# A nanobody against a DUF6891 domain protein

## The starting interface

The starting design was a 124-residue nanobody that lay against its target, a DUF6891 domain-containing protein from Streptomycetaceae, mainly through CDR3, CDR2 and the adjoining framework.

Target sequence: MTQDTDTALSPDVLLEARERARELIRCGFQEPDEIAESLVEVLDDQGLTQEEAERIVAPLWTERLAEQAHWPETTDVDRLMDAFDLLEDQGIVAAMDFTCCAGCGYAEIGGEADEDSRGFVFFHQQDTEAAAAGRGLMLRYGAFSTGEAPGGETDGESDAESDAESEEAAGRRTAEIGRTVVAALEAVGLPVEWNGSPRTAIRVAPLEWLNRLPE

Starting nanobody: QVQLVESGGGLVQAGGSLRLSCAASGRTDILETMGWFRQAPGKEREFVAAILLDSGSTYYADSVKGRFTISRDNAKNTVYLQMNSLKPEDTAVYYCAASRSPYVGFLDEVYDYWGQGTQVTVSS

Co-folded model of the target and the binder:
């Protein structure tokens, strides 16, 4: 019989919870109760309750606040936020810590767009975790299509020659968005690795991930 | 949740034709895009063609444009790839792929669902 609420958590569960909480705190996007919820999602079948998770998070949160009091006035993450603001001004939907993974991000980023949006850039939660672990930040980007049908059929059947966009043409539009993203990052002083290919993500590295906790 | 099953692969002489089919089943109502990728031995998987399921708009890799035609039958939840004027360099495993996103990307991380693949071999 594993323990219930009236026995102490195993030392292994406590260690895992603390290590995961530190990881999420370093990412810097979640509030304490959200972090606690994330811990419970992973560890509930091992006896971790929301109340216990909140008690684990609280001292780690305080420790992080004390650490960030010594950070520079402007961090690399502040510069990243400035770059994303510049991109929004240029009609690029720019979303941070957006969804859990690349597939979800691509599926959902269109919901953040309006009819004037040219394209998008985002990094997802797993990209944030990699950046917070010192592995640099991967950015996902693309061009929104203006060739979408307005709805309903207009001319009967699609003709590959009249309606098709080649991979190279779509790639050129995606590469233009990529160049715009790189220009914004460089304008705020961030180092960028990108080979110019629309088939590769943009990497910001080196990047010191000092993201101030939400308050 | 969504399963994709390819059929129609095989061996064909250069200049010949094949038609691939991909039937989707399960939660097909969430799908916005279906398409085809291919992978030759020792190479990375590459985009071939895609179709937006609502509009019917089509997209092609330049290497296949004019020779391949993607089409759909929404009543059967099936997409097809008609491959004409086949060349030995078209030899690959062809994968059906599907996405919840209306963004037609040529990176495989855009596509959430994948078939097991069907072999196409074009002899010279």
């Amino acid at each position: 019989m594993t323990q219930d609420t009236d026995t102490a958590l195993s030392p292994d569960v406590l260690l895992e919870a603390r290590e995961r909480a530190r990881e999420l705190i370093r990412c810097g996007f979640q509030e304490p109760d959200e972090i606690a919820e994330s811990l419970v999602e992973v560890l509930d079948d091992q006896g971790l309750t929301q109340e216990e998770a909140e008690r684990i998070v609280a001292p780690l949160w305080t420790e992080r606040l004390a650490e960030q009091a010594h950070w520079p006035e402007t961090t690399d993450v502040d510069r990243l936020m400035d770059a994303f603001d510049l991109l929004e001004d240029q009609g690029i939907v720019a979303a941070m810590d957006f969804t859990c993974c690349a597939g979800c991000g691509y599926a959902e980023i269109g919901g953040e767009a309006d009819e004037d949006s040219r394209g998008f850039v985002f990094f997802h939660q797993q990209d944030t975790e990699a950046a917070a672990a010192g592995r640099g930040l991967m950015l996902r980007y693309g061009a929104f299509s203006t060739g979408e049908a307005p709805g309903g059929e207009t001319d009967g059947e699609s003709d590959a020659e009249s309606d098709a966009e080649s991979e190279e043409a779509a790639g050129r539009r995606t590469a233009e968005i990529g160049r715009t993203v790189v220009a914004a990052l460089e304008a705020v002083g961030l180092p960028v690795e990108w080979n110019g290919s629309p088939r590769t993500a943009i990497r910001v590295a080196p990047l010191e991930w000092l993201n101030r906790l939400p308050e | 949740q969504v399963q994709l099953v390819e059929s129609g692969g095989g061996l064909v002489q250069a200049g010949g034709s094949l038609r691939l089919s991909c039937a989707a089943s399960g939660r097909t109502d969430i799908l916005e895009t279906m398409g085809w990728f291919r992978q030759a031995p020792g190479k990375e998987r590459e985009f071939v063609a895609a179709i937006l399921l609502d509009s019917g708009s089509t997209y092609y890799a330049d290497s296949v444009k004019g020779r391949f035609t993607i089409s759909r039958d929404n009543a059967k939840n099936t997409v097809y790839l008609q491959m004409n004027s086949l060349k030995p360099e078209d030899t690959a495993v062809y994968y059906c792929a599907a996405s919840r996103s209306p963004y037609v990307g040529f990176l495989d991380e855009v596509y959430d669902y994948w078939g097991q693949g069907t072999q196409v071999t074009v002899s010279s």

All structures and binding outcomes here come from computation rather than measurement. Residues are numbered sequentially along each chain, without an antibody numbering scheme.

In CDR3, the binder's R100, S101, E109 and V110 gathered around the target helix bearing Y106 and A107, while its Y103 reached the target's Y106, F120 and G142. The binder's F106 rested against the target's E167, P198 and R199. Nearby, the binder's T58 and Y60 formed backbone hydrogen bonds with the target's E165 and E167, respectively.

Each variant was made from, and compared with, the best design so far, called the working design. Mutations always refer to the binder.

## CDR3 and the target's Y106 helix

In the presence of T58→G, R100→Q and L107→W, predicted binding was diminished. The binder's T58 had bonded to the target's E165 backbone, R100 had touched the target's A107, and L107 had leaned on the target's R199. The variant could not be placed reliably, so any explanation is tentative: glycine may have loosened the backbone, or tryptophan may have been too bulky.

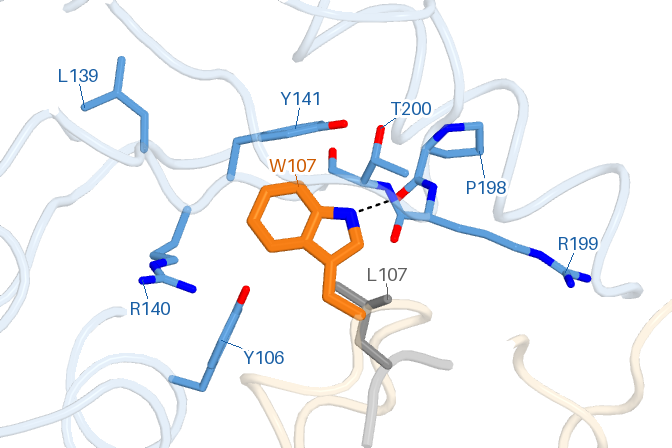
L107→W near the target's Y106, P198 and R199, with the old side chain gray, the new one orange and target residues blue. Dashes in these pictures mark polar contacts in a single prediction; the text follows the consensus of the predictions, so the two can differ.

The combination S55→A, S101→P and E109→I was judged strongly destabilizing for the modelled complex, and no dependable pose emerged. The binder's S55 had lacked a steady contact, but S101 had hydrogen-bonded to the backbone of the target's Y106. The binder's E109 had also bonded to that tyrosine and formed a salt bridge with the target's R140. Proline and isoleucine side chains can supply none of these bonds.

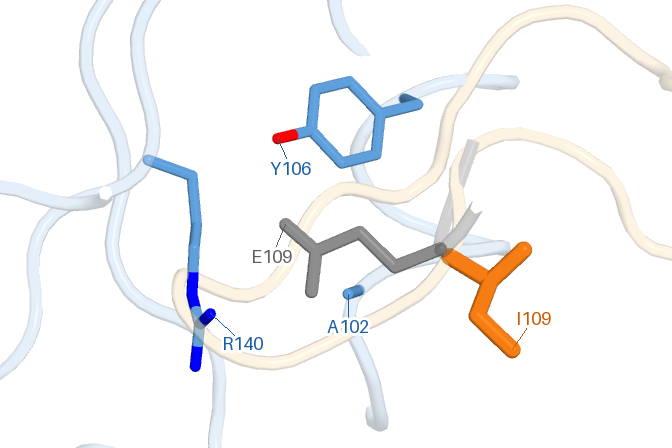
E109→I laid onto the earlier pose, beside the target's A102, Y106 and R140.

A variant with T58→V, R100→N and F106→Y was predicted to bind far less tightly than the working design. It shortened the side chain touching the target's A107 and added a hydroxyl to the ring beside the target's P198 and R199. Its placement was uncertain, and the three effects could not be separated.

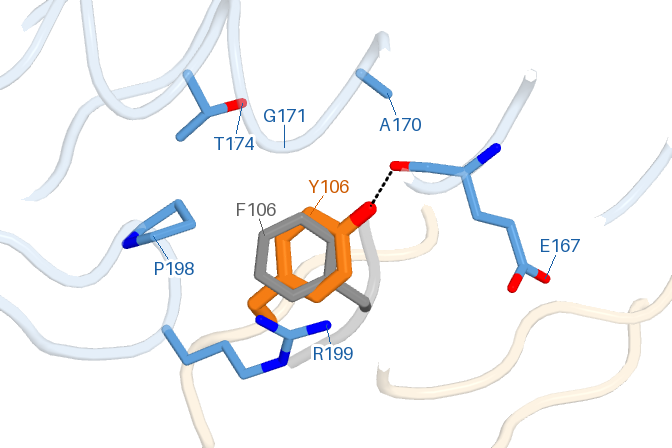
F106→Y among the target's E167, A170, G171, P198 and R199.

With S55→D and S101→D, computed binding weakened, again without a trustworthy pose. Of the two serines, only S101 had held a steady contact. Aspartate cannot ordinarily donate a hydrogen bond as serine does, and its charge may have been unwelcome against the target's helix.

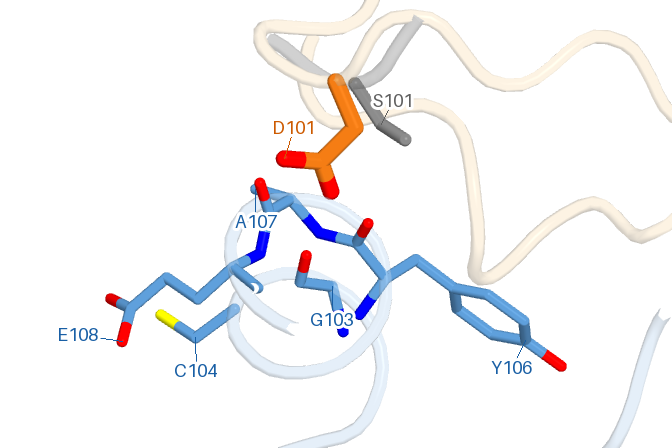
S101→D laid onto the earlier pose, near the target's G103, Y106 and A107.

The verdict on T58→S, S101→G and E109→D was a predicted loss of binding. Glycine removed the hydroxyl beside the target's Y106, and aspartate kept the charge of the binder's E109 on a shorter arm. It may have fallen short of the target's R140, although the model was too uncertain to show this.

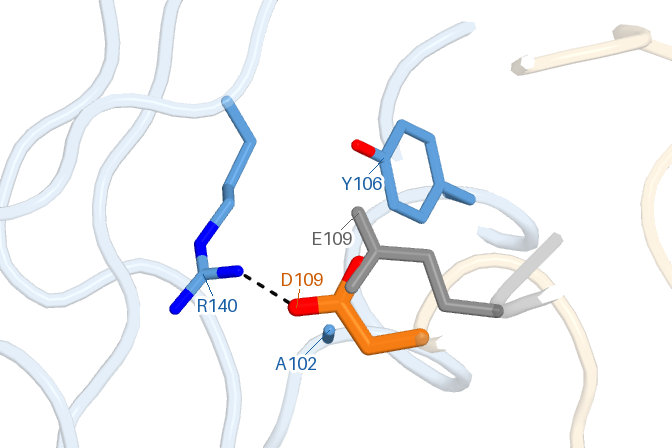
E109→D beside the target's A102, Y106 and R140.

The Y103→W and E109→S variant was expected to bind much more weakly and had no clear placement. It enlarged the ring lying against the target's Y106, F120 and G142 while removing the charge that had paired with the target's R140. Either mutation could have been responsible.

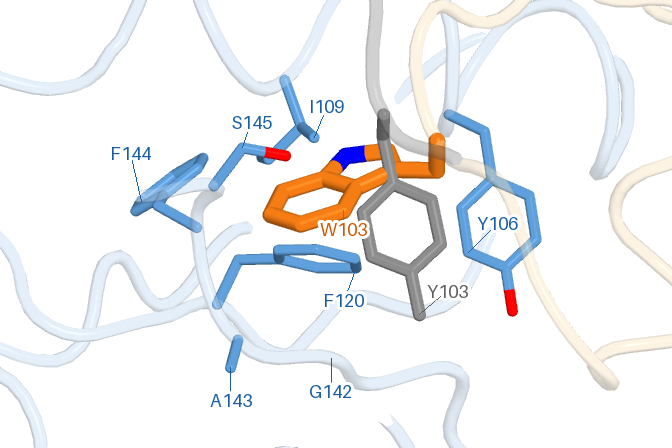
Y103→W near the target's Y106, F120, G142 and F144.

In the presence of L52→N, R100→L and V110→A, modelled binding fell. The binder's L52 had made no steady contact, whereas R100 and V110 had covered the target's A107 and Y106. Smaller side chains may have covered that helix less well, but no reliable pose was available to confirm it. The starting sequence remained the working design.

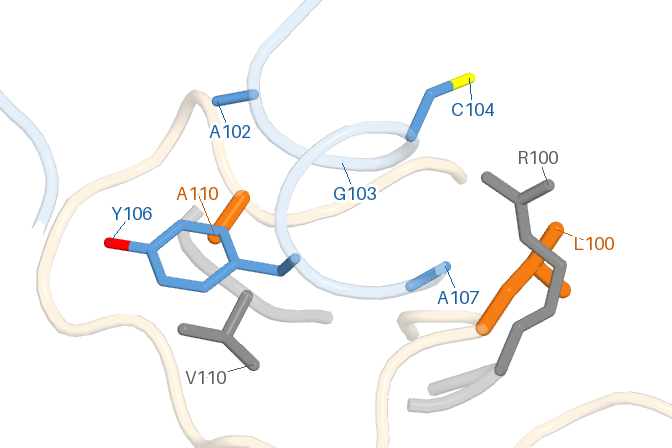
R100→L and V110→A along the target's G103, Y106 and A107.

## CDR2 and the surface around the target's E167

The set Y59→L, F106→Y and D112→E was judged stabilizing for the predicted complex and became the working design. The binder's L59 kept the contact with the target's E165 and added S166. Its new Y106 lay against the target's E167, A170, G171 and R199 and hydrogen-bonded to the backbone of P198. The binder's E112 only grazed the target's G103 and A107. No single mutation could be credited.

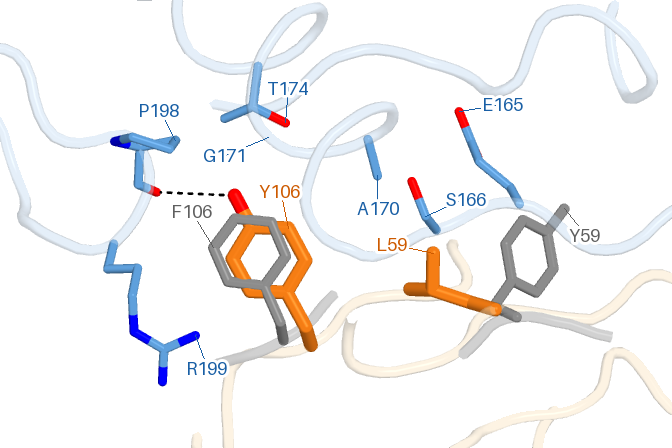
F106→Y and Y59→L near the target's E165, S166, A170 and P198.

A variant with T58→V and Y106→F was predicted to bind far more tightly still, and both mutations were carried forward. Valine kept the backbone bond to the target's E165 and added contact with A164. The restored phenylalanine gave up the hydrogen bond to the target's P198 but nestled against that residue, retaining the ring's other contacts. The hydroxyl was apparently dispensable.

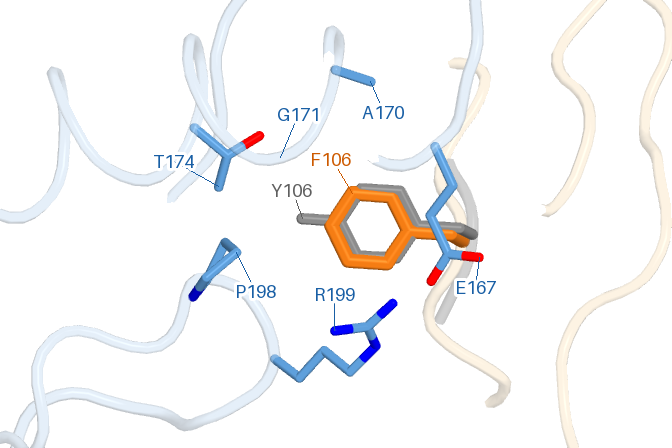
Y106→F against the target's E167, A170, G171, P198 and R199.

With S57→F, R100→V and Y103→R, computed binding dropped sharply and the pose became uncertain. The binder's S57 had only brushed the target's D163, so a large ring there may have been hard to accommodate. The other mutations shortened the side chain at the target's A107 and put a charge where an aromatic ring had met the target's F120.

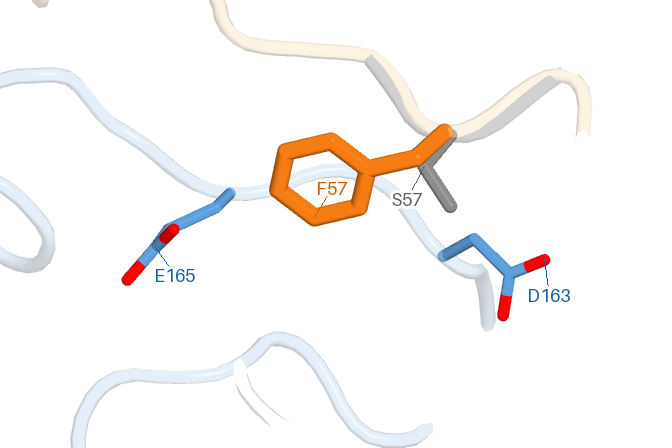
S57→F laid onto the earlier pose, near the target's D163 and E165.

The pair I30→S and V58→T was essentially neutral for predicted binding and was not kept. Position 30, in CDR1, had no steady contact in either form. Threonine lost the contact with the target's A164 but preserved the backbone bond to E165. This suggested that the earlier large gain owed more to the binder's F106 than to V58.

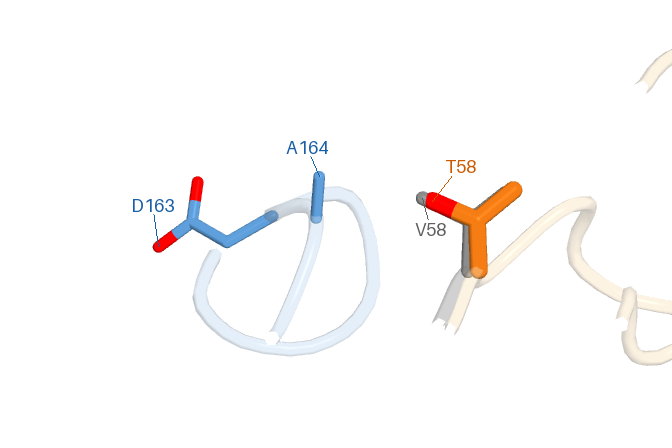
V58→T beside the target's D163 and A164.

The L59→Y and E112→D variant was expected to bind much less tightly than the working design. Tyrosine still touched the target's E165 and gained a hydrogen bond to S145, but lost S166 and A170. The shorter aspartate scarcely reached the target's G103, against which glutamate had by now settled. The binder's F106 also lost the target's G171 and P198, suggesting a shift that the new bond did not repay.

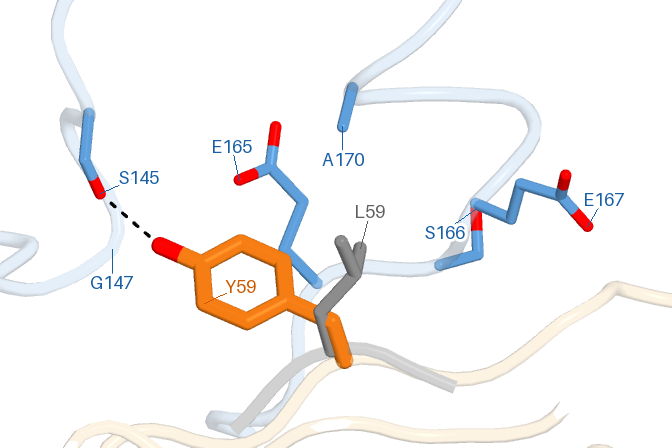
L59→Y near the target's S145, E165, S166 and A170.

In the presence of V58→T, L59→Y and G105→P, predicted binding was enhanced, and this variant became the working design. The binder's T58 kept its backbone bond, and Y59 lay against the target's E165 and A170. P105 had no steady target contact, yet the binder's Y103 moved off the target's Y106 and gained I109, G110 and F144. Proline restricts the backbone and may have shaped CDR3 favorably, although it was not tested alone. Tyrosine at 59 was evidently acceptable here, which cast suspicion on E112→D in the preceding variant.

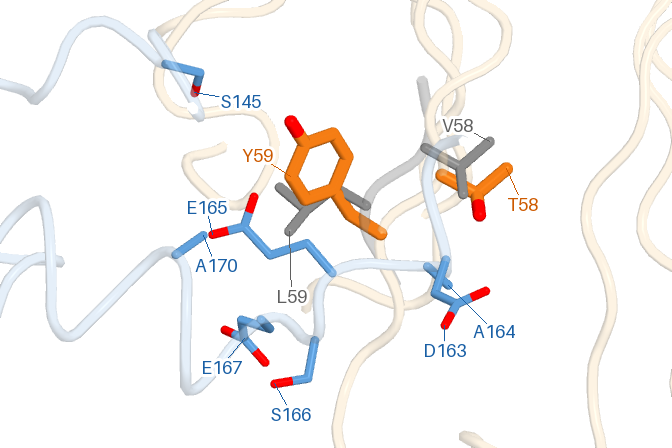
L59→Y and V58→T near the target's A164, E165 and A170.

## The side chains of CDR3

The combination R100→K, S101→L and E109→R was judged severely destabilizing in the model, and the nanobody adopted a different pose. K100 had no steady contact, L101 met the target's V42, and R109 formed a salt bridge with the target's D12 and a hydrogen bond with Q46. Losing the bonds to the target's Y106 and bringing a positive charge toward its R140 plausibly disfavored the original site.

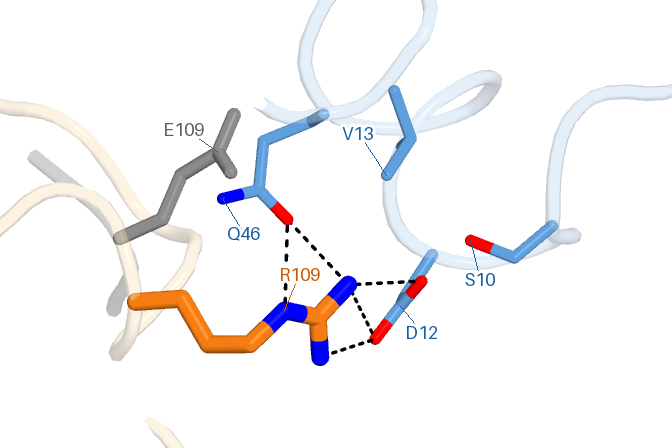
E109→R near the target's D12 and Q46, with the old binder laid onto the new pose.

A variant with Y59→F, R100→K and F106→I was predicted to bind far more weakly. F59 and K100 preserved their predecessors' contacts. In contrast, the binder's F106 had spanned the target's E167, A170, G171, T174, P198 and R199, and isoleucine retained only E167. The binder's Y103 also lost the target's I109. Removing the broad ring was the likeliest cause, since hydrophobicity alone did not preserve the fit.

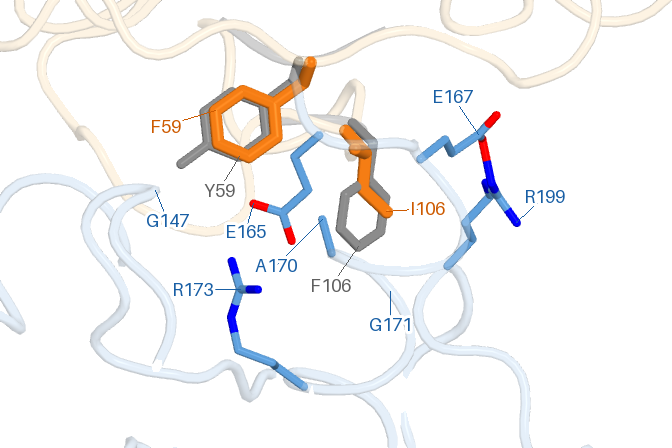
F106→I and Y59→F near the target's E165, E167, A170 and R199.

With S101→V, Y103→K and V110→W, modelled binding was greatly diminished and no convincing pose remained. Valine removed the hydroxyl beside the target's Y106, and tryptophan added bulk against the same residue. Lysine placed a charge where the binder's Y103 had met the target's I109, F120 and F144, probably a poor match for those nonpolar side chains.

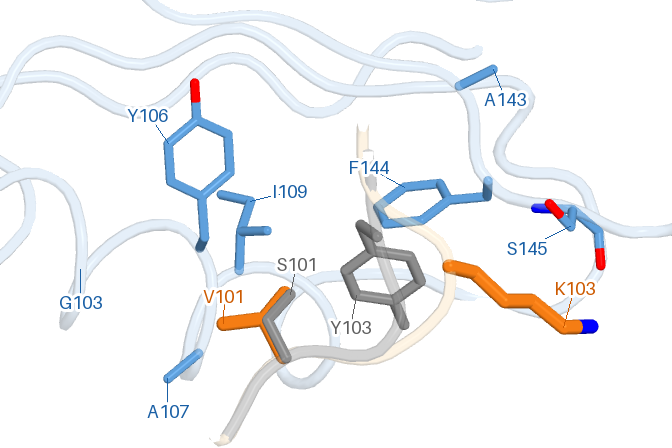
Y103→K and S101→V laid onto the earlier pose, near the target's Y106, I109 and F144.

The verdict on Y59→R, R100→S and F106→Y was a large predicted loss. R59 formed a salt bridge with the target's E165, but lost A170 and approached the like charge of the target's R173. S100 hardly reached the target's A107. The binder's Y106 lacked phenylalanine's contacts with the target's A170, T174 and P198, and the binder's V104 left the target's F120. The salt bridge apparently could not offset these changes.

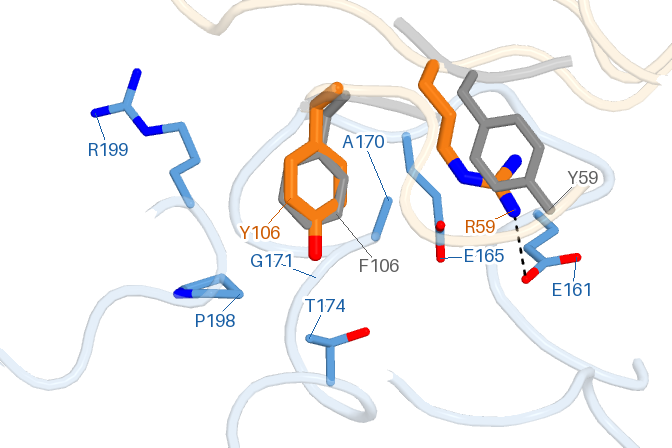
F106→Y and Y59→R near the target's E165, A170, T174 and P198.

The T58→V, F106→Q and V110→M variant was expected to bind far less tightly than the working design. Methionine still lay against the target's Y106, but glutamine merely skimmed the target's R199. V58 touched the target's D163 and lost the backbone bond to E165, while the binder's Y60 lost its bond to E167. Because valine at 58 had been tolerated earlier, the missing ring was the more likely source of the disruption.

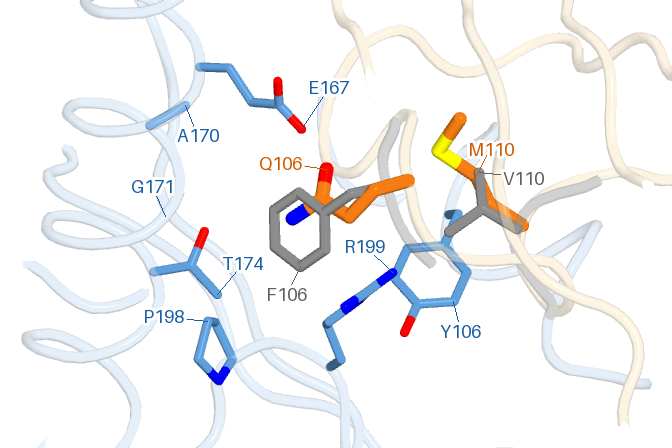
F106→Q and V110→M near the target's Y106, E167, P198 and R199.

## The resulting complex

The best design overall was the working design obtained with V58→T, L59→Y and G105→P. After the reversions, it differed from the start only by G105→P and D112→E. It had a confidently modelled interface and was predicted to bind far better than the starting nanobody.

Final nanobody: QVQLVESGGGLVQAGGSLRLSCAASGRTDILETMGWFRQAPGKEREFVAAILLDSGSTYYADSVKGRFTISRDNAKNTVYLQMNSLKPEDTAVYYCAASRSPYVPFLDEVYEYWGQGTQVTVSS

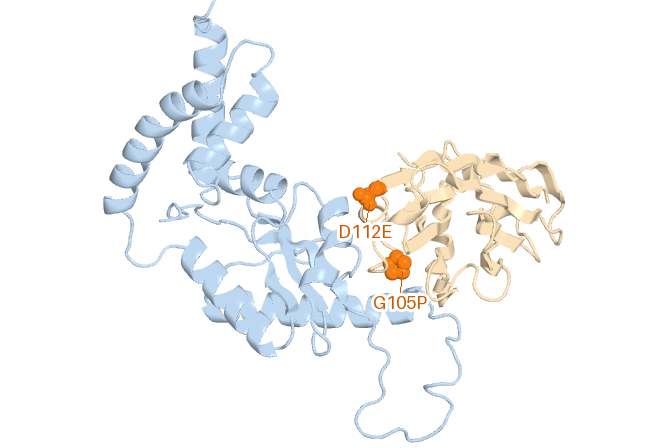
The final complex, with the target pale blue, the binder pale orange and the side chains that differ from the start as orange spheres.

## What this target wants

Because mutations came in groups, these preferences are inferences. The predictions favored phenylalanine at binder position 106, spread between the target's E167–T174 helix and its P198–R199 loop. Tyrosine appeared in one improved variant but seemed second best, and isoleucine and glutamine lost most of the contacts. They also favored tyrosine at binder position 103, against the target's I109, F120 and F144.

Around the target's Y106, the preferred binder residues were a small hydrogen-bonding serine at 101, a glutamate at 109 long enough to reach the target's R140, and a compact valine at 110, with arginine at 100 covering the target's A107. Every variant that replaced residue 100, 101, 103, 109 or 110 fared worse. Glutamate at 112, reaching the target's G103, and proline at 105, possibly shaping the loop, accompanied the predicted gains.

The binder's CDR2 edge was more permissive, accepting threonine or valine at 58 and tyrosine or leucine at 59, with the backbone bonds from 58 and 60 to the target's E165 and E167 worth preserving. The predictions argued against positive charge at binder positions 59, 103 and 109, and against trading broad ring contacts for an isolated hydrogen bond or salt bridge.